User: The target is a HEPN domain-containing protein from Bacteria division TA06, and the binder is a nanobody.

Target sequence: MKIAQILTAHGLDWAHNLAYNSMLQSCLALMQVHGYRTRGPERHKTAIMFAQSVLGEAWKSRLKRLDRIRRRRHRAVYEVAGLVSEQEATDSISLAIEFSSEILR

Starting nanobody: EVQLVESGGGLVQTGGSLRLSCTASGSLSDLPAAGWYRQVPGTQYELVAGIFFDAIAEYEDSVKGRFTISRDNAKNTLYLQMNSLKPEDTGMYYCAGWSLRERRLSWGQGTQVTVSS

A model of the two together, with the target as the first chain:
């Protein structure tokens, strides 16, 4: 496998993971603004569930997509280069932009 | 096509500091996910640090507390401040950015960082 192909595959996975982690941080920030914190192995699930409980119908679809990404990462035992398509990276980055710009408004 | 150009590499002694710069040919704001890779001799490529547009930076565990990624959209530049450098940080450092418009990763030619004992 050429070096350029390896770095490209890692780049898609990396961009997807960075976008995902950004969305999780937005949900955690929302919890903190409401006076709550979470710890432990389920903290990311808890943060998404909290956001679902306090945000209205306009956010339901976006939080469902975020939770699907979380569940998919849990089913993957470890990160594997090349599993994230260009479309998946595009979708997760676009979604993360919505979270970062809109969730606390 | 976005082109990325790294600079700031060089030779430094253990405990020293370097600041890497990465300038984009297009707007850096069109690269919502941007960061730095490195290849340490004898290892695979690894992500060193990443930053998302308006979001928190993330770091590889071995560089946390020593390296800081930042972006300056006005200067169209991504930075990696590397402090407390160790010989194991020696490697080729690549700037990388994922373009939302082009739906692909762009990266530069790399800049060599060498940390002597």
């Amino acid at each position: 496998m050429k070096i350029a192909q390896i770095l490209t595959a890692h780049g898609l996975d990396w961009a997807h993971n960075l976008a995902y982690n950004s969305m999780l941080q937005s949900c955690l920030a929302l919890m903190q603004v409401h006076g709550y914190r979470t710890r432990g192995p389920e903290r990311h699930k808890t943060a998404i569930m909290f956001a679902q409980s306090v945000l209205g119908e306009a956010w339901k679809s976006r939080l469902k997509r975020l939770d699907r990404i979380r569940r998919r990462r849990h089913r993957a035992v470890y990160e594997v280069a090349g599993l994230v398509s260009e479309q998946e990276a595009t979708d997760s980055i676009s979604l993360a932009i919505e979270f970062s710009s809109e969730i606390l408004r | 096509e976005v082109q990325l150009v790294e600079s700031g590499g060089g030779l430094v002694q253990t405990g020293g500091s370097l600041r890497l710069s990465c300038t984009a040919s297009g707007s850096l704001s069109d690269l919502p996910a941007a960061g730095w890779y490195r290849q340490v001799p004898g290892t695979q490529y690894e992500l060193v640090a990443g930053i998302f547009f308006d979001a928190i930076a993330e770091y590889e565990d071995s560089v946390k507390g020593r390296f800081t990624i930042s972006r300056d959209n006005a200067k169209n530049t991504l930075y990696l401040q590397m402090n407390s450098l160790k010989p194991e940080d020696t490697g080729m450092y690549y700037c990388a950015g994922w373009s939302l418009r082009e739906r692909r990763l762009s990266w530069g030619q790399g800049t060599q960082v060498t940390v002597s004992s």

What is the site like?

Advisor: It is a largely hydrophobic surface formed by helices. The nanobody's CDR2 loop lies around target L18, N21 and I97, CDR1 near target W14 and I93, and CDR3 around target L12 and T90. Framework aromatics cover target I3 and L7.

All structures and binding outcomes here are computed, with nothing measured. Numbering is sequential along each chain, not by an antibody scheme. Each trial modifies the template, meaning the best design so far.

User: What does G35S/F52K/L100I do?

Advisor: It is far inferior by the score. No reliable pose emerges, so the new contacts are unknown. In CDR2, F52 lies against target L18, A19, S22, A96 and I97, where burying a charged lysine is plausibly costly. The changes in CDR1 and CDR3 could also contribute.

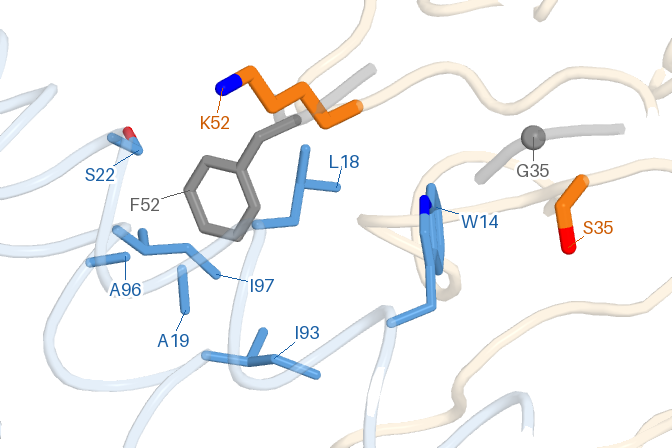
F52K and G35S near target W14, L18 and I97, with old side chains gray, new ones orange and target residues blue. These views use one predicted model apiece and draw its polar contacts as dashes; some don't hold up in repeat predictions, and the text doesn't count them.

User: And F52L/I56V/W98F?

Advisor: This is superior by the score and becomes the template. In CDR2, L52 keeps only target L18, while position 56 shifts from target Q25 to S22. In CDR3, F98 retains target L12, A89 and I93 and trades A15 for T90. Smaller hydrophobic side chains may fit more easily, though no single change can take the credit.

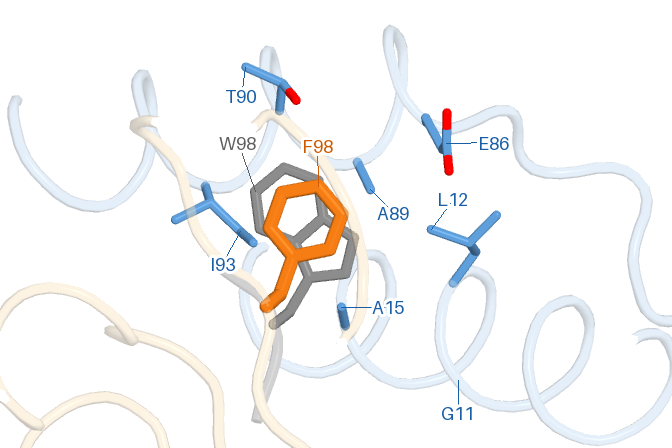
W98F beside target L12, A89, T90 and I93.

User: How does F53M/L100G/L105Y fare?

Advisor: By the score, it is far inferior. M53 in CDR2 still meets target I97. In CDR3, glycine removes the side chain that covers target T90 and I93, and Y105 keeps target G11 but loses T8. Lost packing and a floppier loop are likely causes.

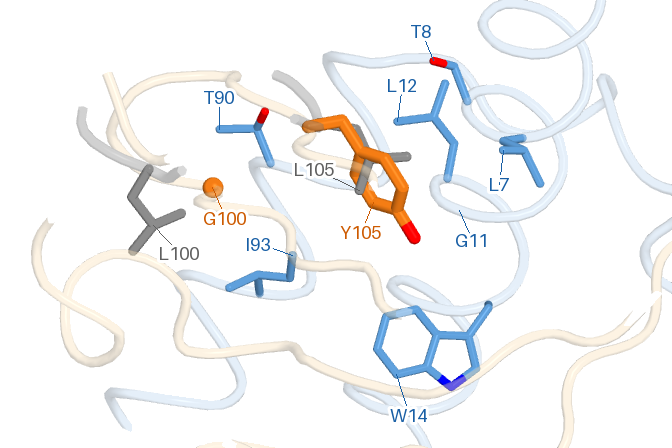
L105Y and L100G with target T8, G11, T90 and I93.

User: What about P32D/L52S?

Advisor: The pair is far inferior by the score, and its placement is uncertain. In the template, CDR1's P32 rests on target I93, and L52 on target L18. Charged or polar replacements probably make poor partners for those hydrocarbon side chains.

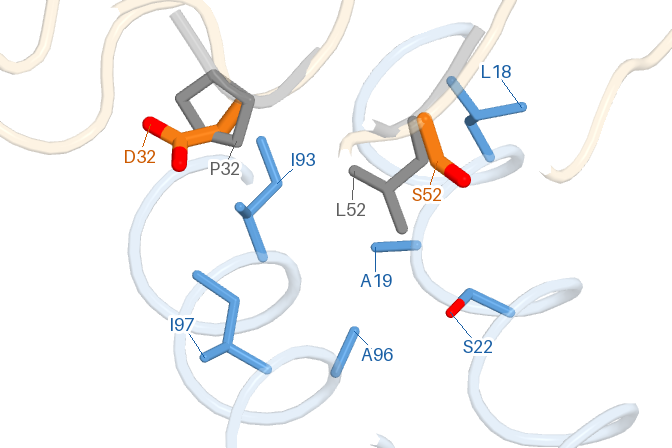
L52S and P32D near target L18 and I93.

User: What comes of V56H/R103K?

Advisor: It is superior by the score, and both changes carry forward. Where V56 meets only target S22, the larger histidine ring spans L18, N21 and S22, which may suit this partly polar patch. K103 in CDR3 touches target T90 as arginine does. Nearby, binder F53 gains target A96, and binder D54 hydrogen-bonds to target S22.

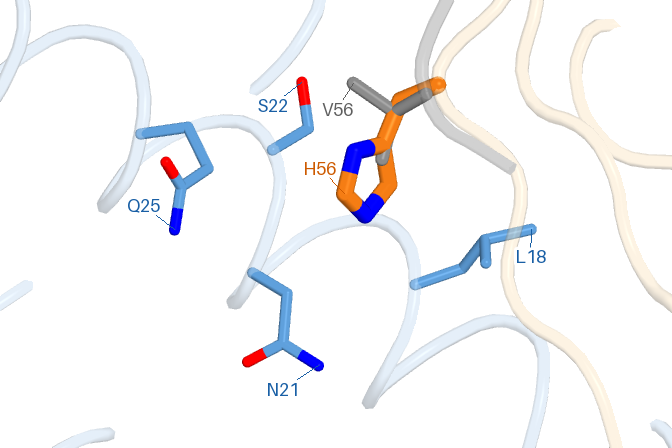
V56H beside target L18, N21 and S22.

User: And I51P/F53L/L100F?

Advisor: Far inferior by the score, with no dependable pose. I51 only grazes target L18, but proline could distort the backbone leading into CDR2. The other changes put existing packing at risk: F53 against target A96, I97 and S100, and L100 against target T90 and I93.

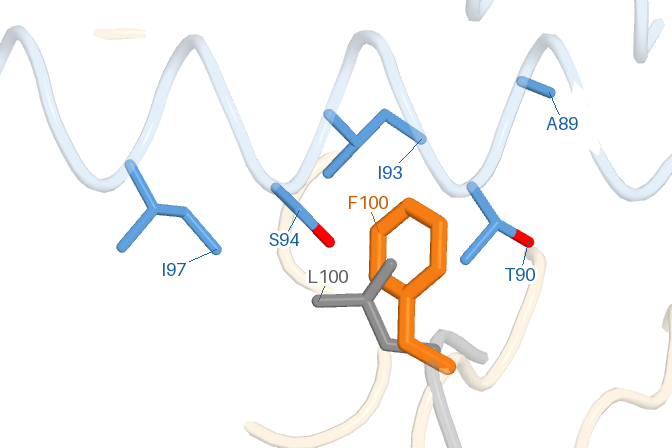
L100F near target T90 and I93, with the variant laid onto the template's pose.

User: How about Y59T/F98I/L100Y?

Advisor: That trial is inferior by the score. I98 keeps target T90 and I93 but loses L12 and A89, suggesting that the ring helps bridge the helices. Y100 trades target T90 for S94. Position 59 in CDR2 makes no lasting contact either way.

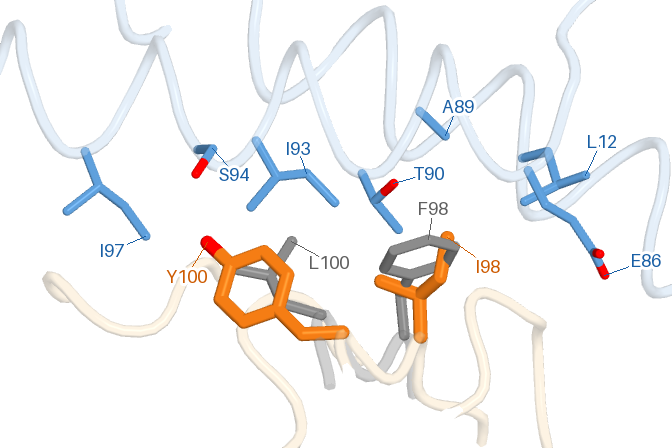
F98I and L100Y among target L12, A89, I93 and S94.

User: What happens with A34L/H56V/K103R?

Advisor: The result is inferior by the score. Valine gives up histidine's spread of contacts and merely brushes target L18, and binder D54 loses its hydrogen bond. That seems the likeliest cause, since L34 in CDR1 stays clear of the target and R103 keeps target T90.

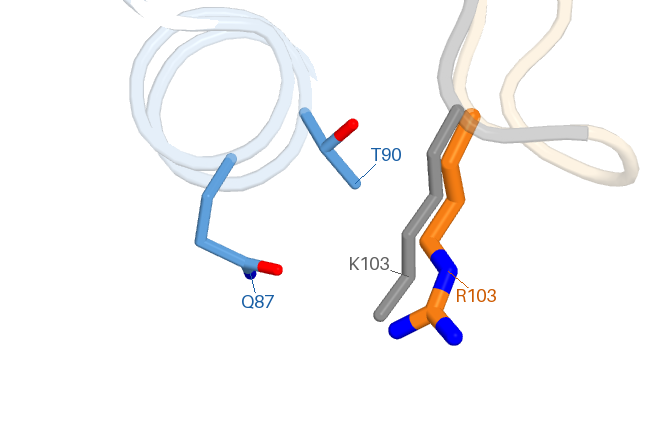
K103R beside target Q87 and T90.

User: And A34M/E102R?

Advisor: It is about level by the score, so the template stays. M34 just reaches target W14, and neither residue at CDR3 position 102 makes steady contact. Framework W107 gains a hydrogen bond to target T8 without evident benefit.

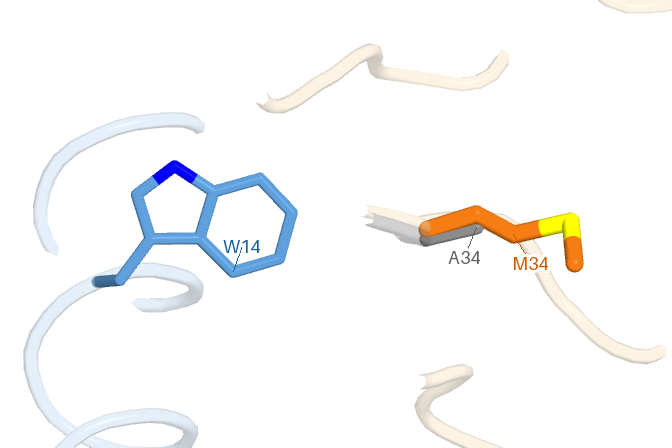
A34M near target W14.

User: What does L52F/E58I/K103R give?

Advisor: Roughly a tie by the score, and it is not kept. F52 reaches beyond target L18 to A19, S22, I93, A96 and I97, and R103 hydrogen-bonds to target Q87. In CDR2, I58 gains target W14 but forfeits glutamate's hydrogen bond to target N21. Gains and losses may cancel.

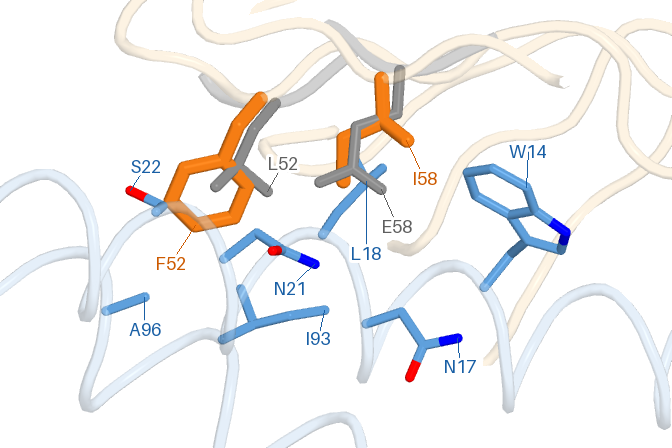
L52F and E58I with target W14, L18, N21 and A96.

User: How does A34M/F53L/A57T compare?

Advisor: By the score it is superior, making it the new template. L53 keeps target I97 but releases A96 and S100, and binder D54 loses its bond to target S22. M34 skims target W14, while T57 in CDR2 has no steady contact. Binder P32 and A33 gain target I97 and I93 respectively, so CDR1 may sit better, but the contacts explain this only partly.

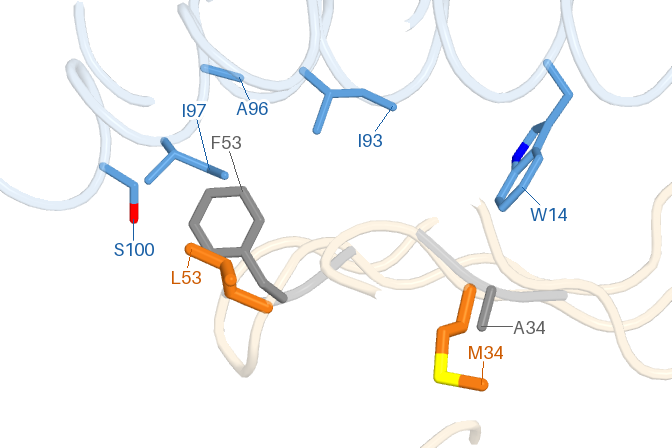
F53L and A34M with target W14, A96, I97 and S100.

User: What about G50F/F98A/L105T?

Advisor: It is far inferior by the score and cannot be placed reliably. Alanine removes the ring between target L12 and I93, and threonine shortens the side chain over target T8, G11 and L12. In CDR2, phenylalanine at 50 may crowd target W14 and L18.

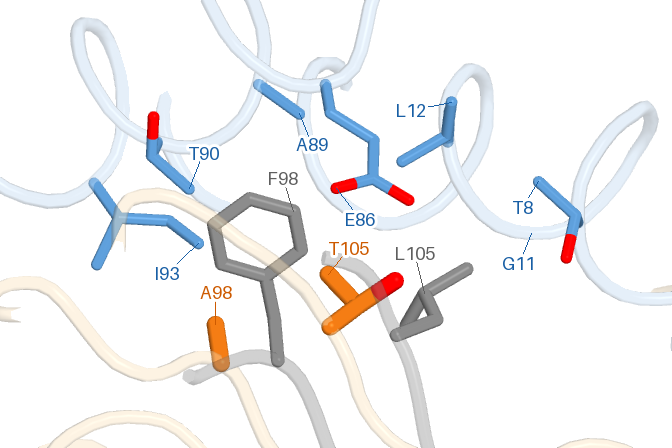
F98A and L105T near target T8, L12 and I93.

User: And M34L/F98W/K103R?

Advisor: This combination is far inferior by the score. W98 trades target T90 for E86, and R103 keeps its bond to target Q87 but also loses T90. L34, like methionine, hardly meets target W14. Binder L105 and W107 lose target L12 and G11 respectively. The bulkier ring may displace CDR3, though these shifts scarcely explain so large a drop.

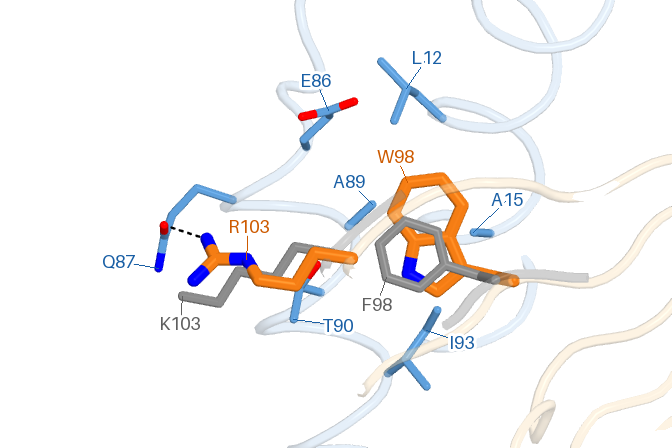
F98W and K103R beside target L12, E86, Q87 and T90.

User: Where does E58Y/L105T land?

Advisor: Inferior by the score. Y58 loses the hydrogen bond to target N21 and most contact with L18, and binder H56 slips off both. T105 hydrogen-bonds to target W14 and the G11 backbone, but leaves T8 and L12. The new bonds apparently do not repay the losses.

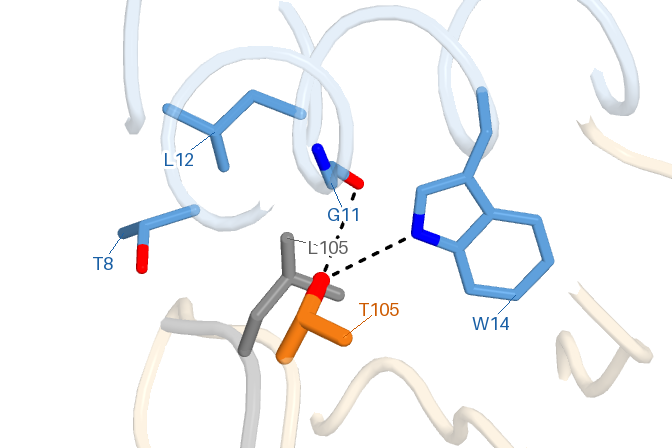
L105T with target T8, G11, L12 and W14.

User: How about H56V/E58M?

Advisor: By the score, the pair is inferior. V56 retains only target S22. M58 still lies against target L18 and N21, but without the hydrogen bond. Both changes remove polar groups, which the area around target N21 seems to prefer.

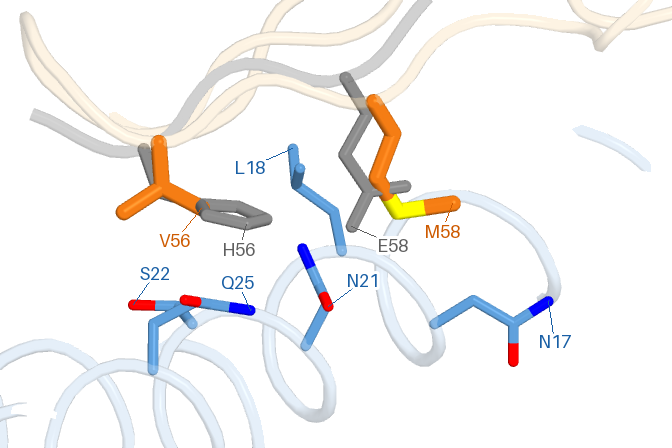
E58M and H56V beside target L18, N21 and S22.

User: What does G35V/L53F/L100Y do?

Advisor: It proves far inferior by the score. V35 presses on target W14, which glycine only grazes. F53 regains target A96 and S100, and Y100 leaves target I93 and hydrogen-bonds to S94. Binder P32 loses target I97 and A33 loses target I93, so the added bulk may unseat CDR1.

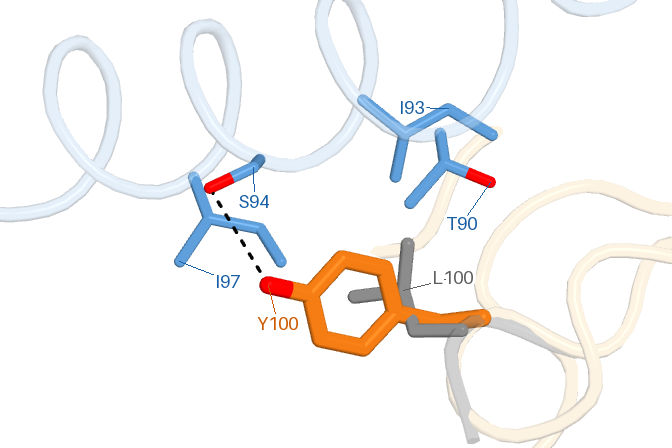
L100Y near target T90, I93 and S94.

User: And G35F/F98A/K103N?

Advisor: This one is inferior by the score. F35 gains packing against target W14, A15 and L18, and N103 hydrogen-bonds to target T90 as well as Q87. However, A98 keeps only faint contact with target I93, and losing that ring plausibly outweighs the additions.

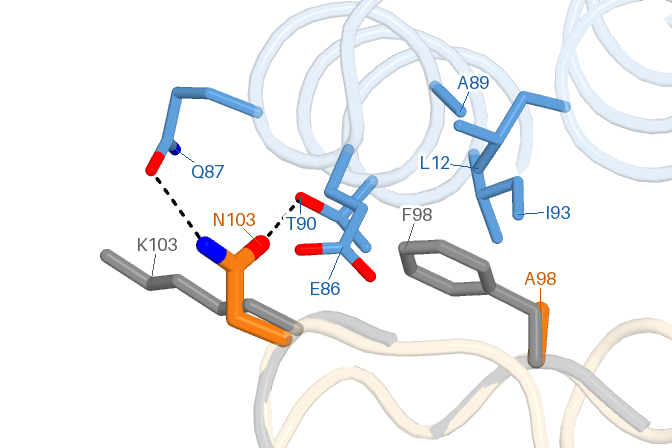
K103N and F98A with target L12, Q87, T90 and I93.

User: What comes of A33T/E58L/L100T?

Advisor: A design inferior by the score. T33 adds target A15 and L18, and T100 keeps target T90 and I93 with a smaller, more polar side chain. L58 loses the bond to target N21, and binder H56 withdraws from target L18 and N21, so a poorer CDR2 fit may be responsible.

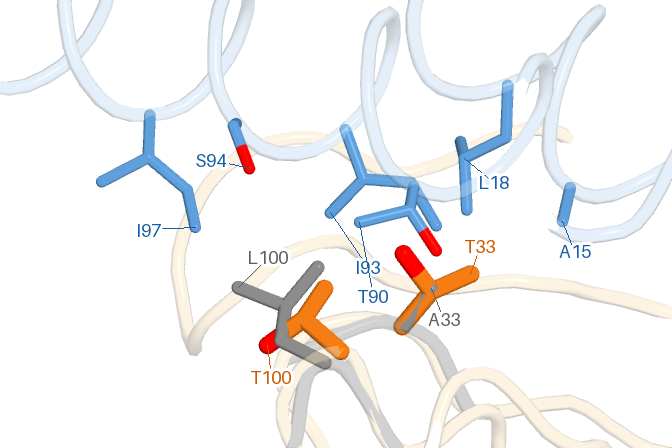
L100T and A33T near target A15, L18, T90 and I93.

User: Which design is best overall?

Advisor: The template carrying A34M/F52L/F53L/I56H/A57T/W98F/R103K. It is far superior to the start by the score, and its interface is predicted with confidence.

Its sequence: EVQLVESGGGLVQTGGSLRLSCTASGSLSDLPAMGWYRQVPGTQYELVAGILLDAHTEYEDSVKGRFTISRDNAKNTLYLQMNSLKPEDTGMYYCAGFSLREKRLSWGQGTQVTVSS

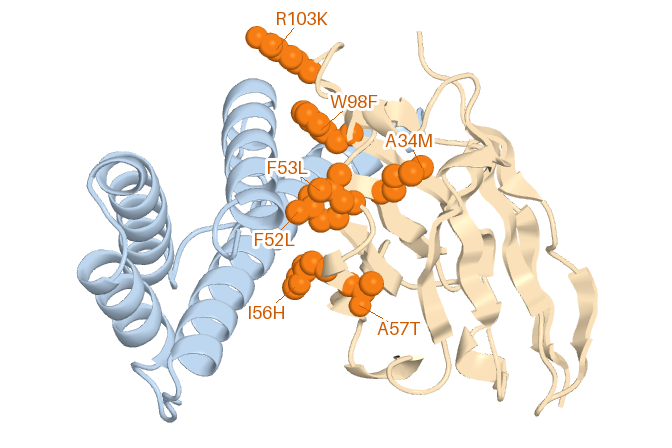
The whole final complex, with the target pale blue, the binder pale orange and side chains that differ from the start as orange spheres.

User: What does this target want from a binder?

Advisor: The predictions favor moderately sized hydrophobic side chains with polar ones alongside, although grouped changes make each preference an inference. In CDR3, that means F98 bridging target L12 and I93, L100 on target T90 and I93, and L105 over target T8, G11 and L12. K103 adds a hydrogen bond to target Q87.

In CDR2, they favor hydrophobic residues at 52 and 53 against target L18 and I97, with leucine sufficient at both. Polar H56 and E58 suit the area around target N21, though I58 ties when accompanied by F52 and R103. In CDR1, compact P32 and A33 cover target I93. Framework Y37, Y45, L47, Y94 and W107 cover the target stretch from I3 to W14, but no trial varies them.

The predictions argue against charged or small polar residues at binder positions 32 and 52, proline at 51, and replacing G35, G50, F98, L100 or L105. Extra contacts are a poor guide when they cost the packing already in place.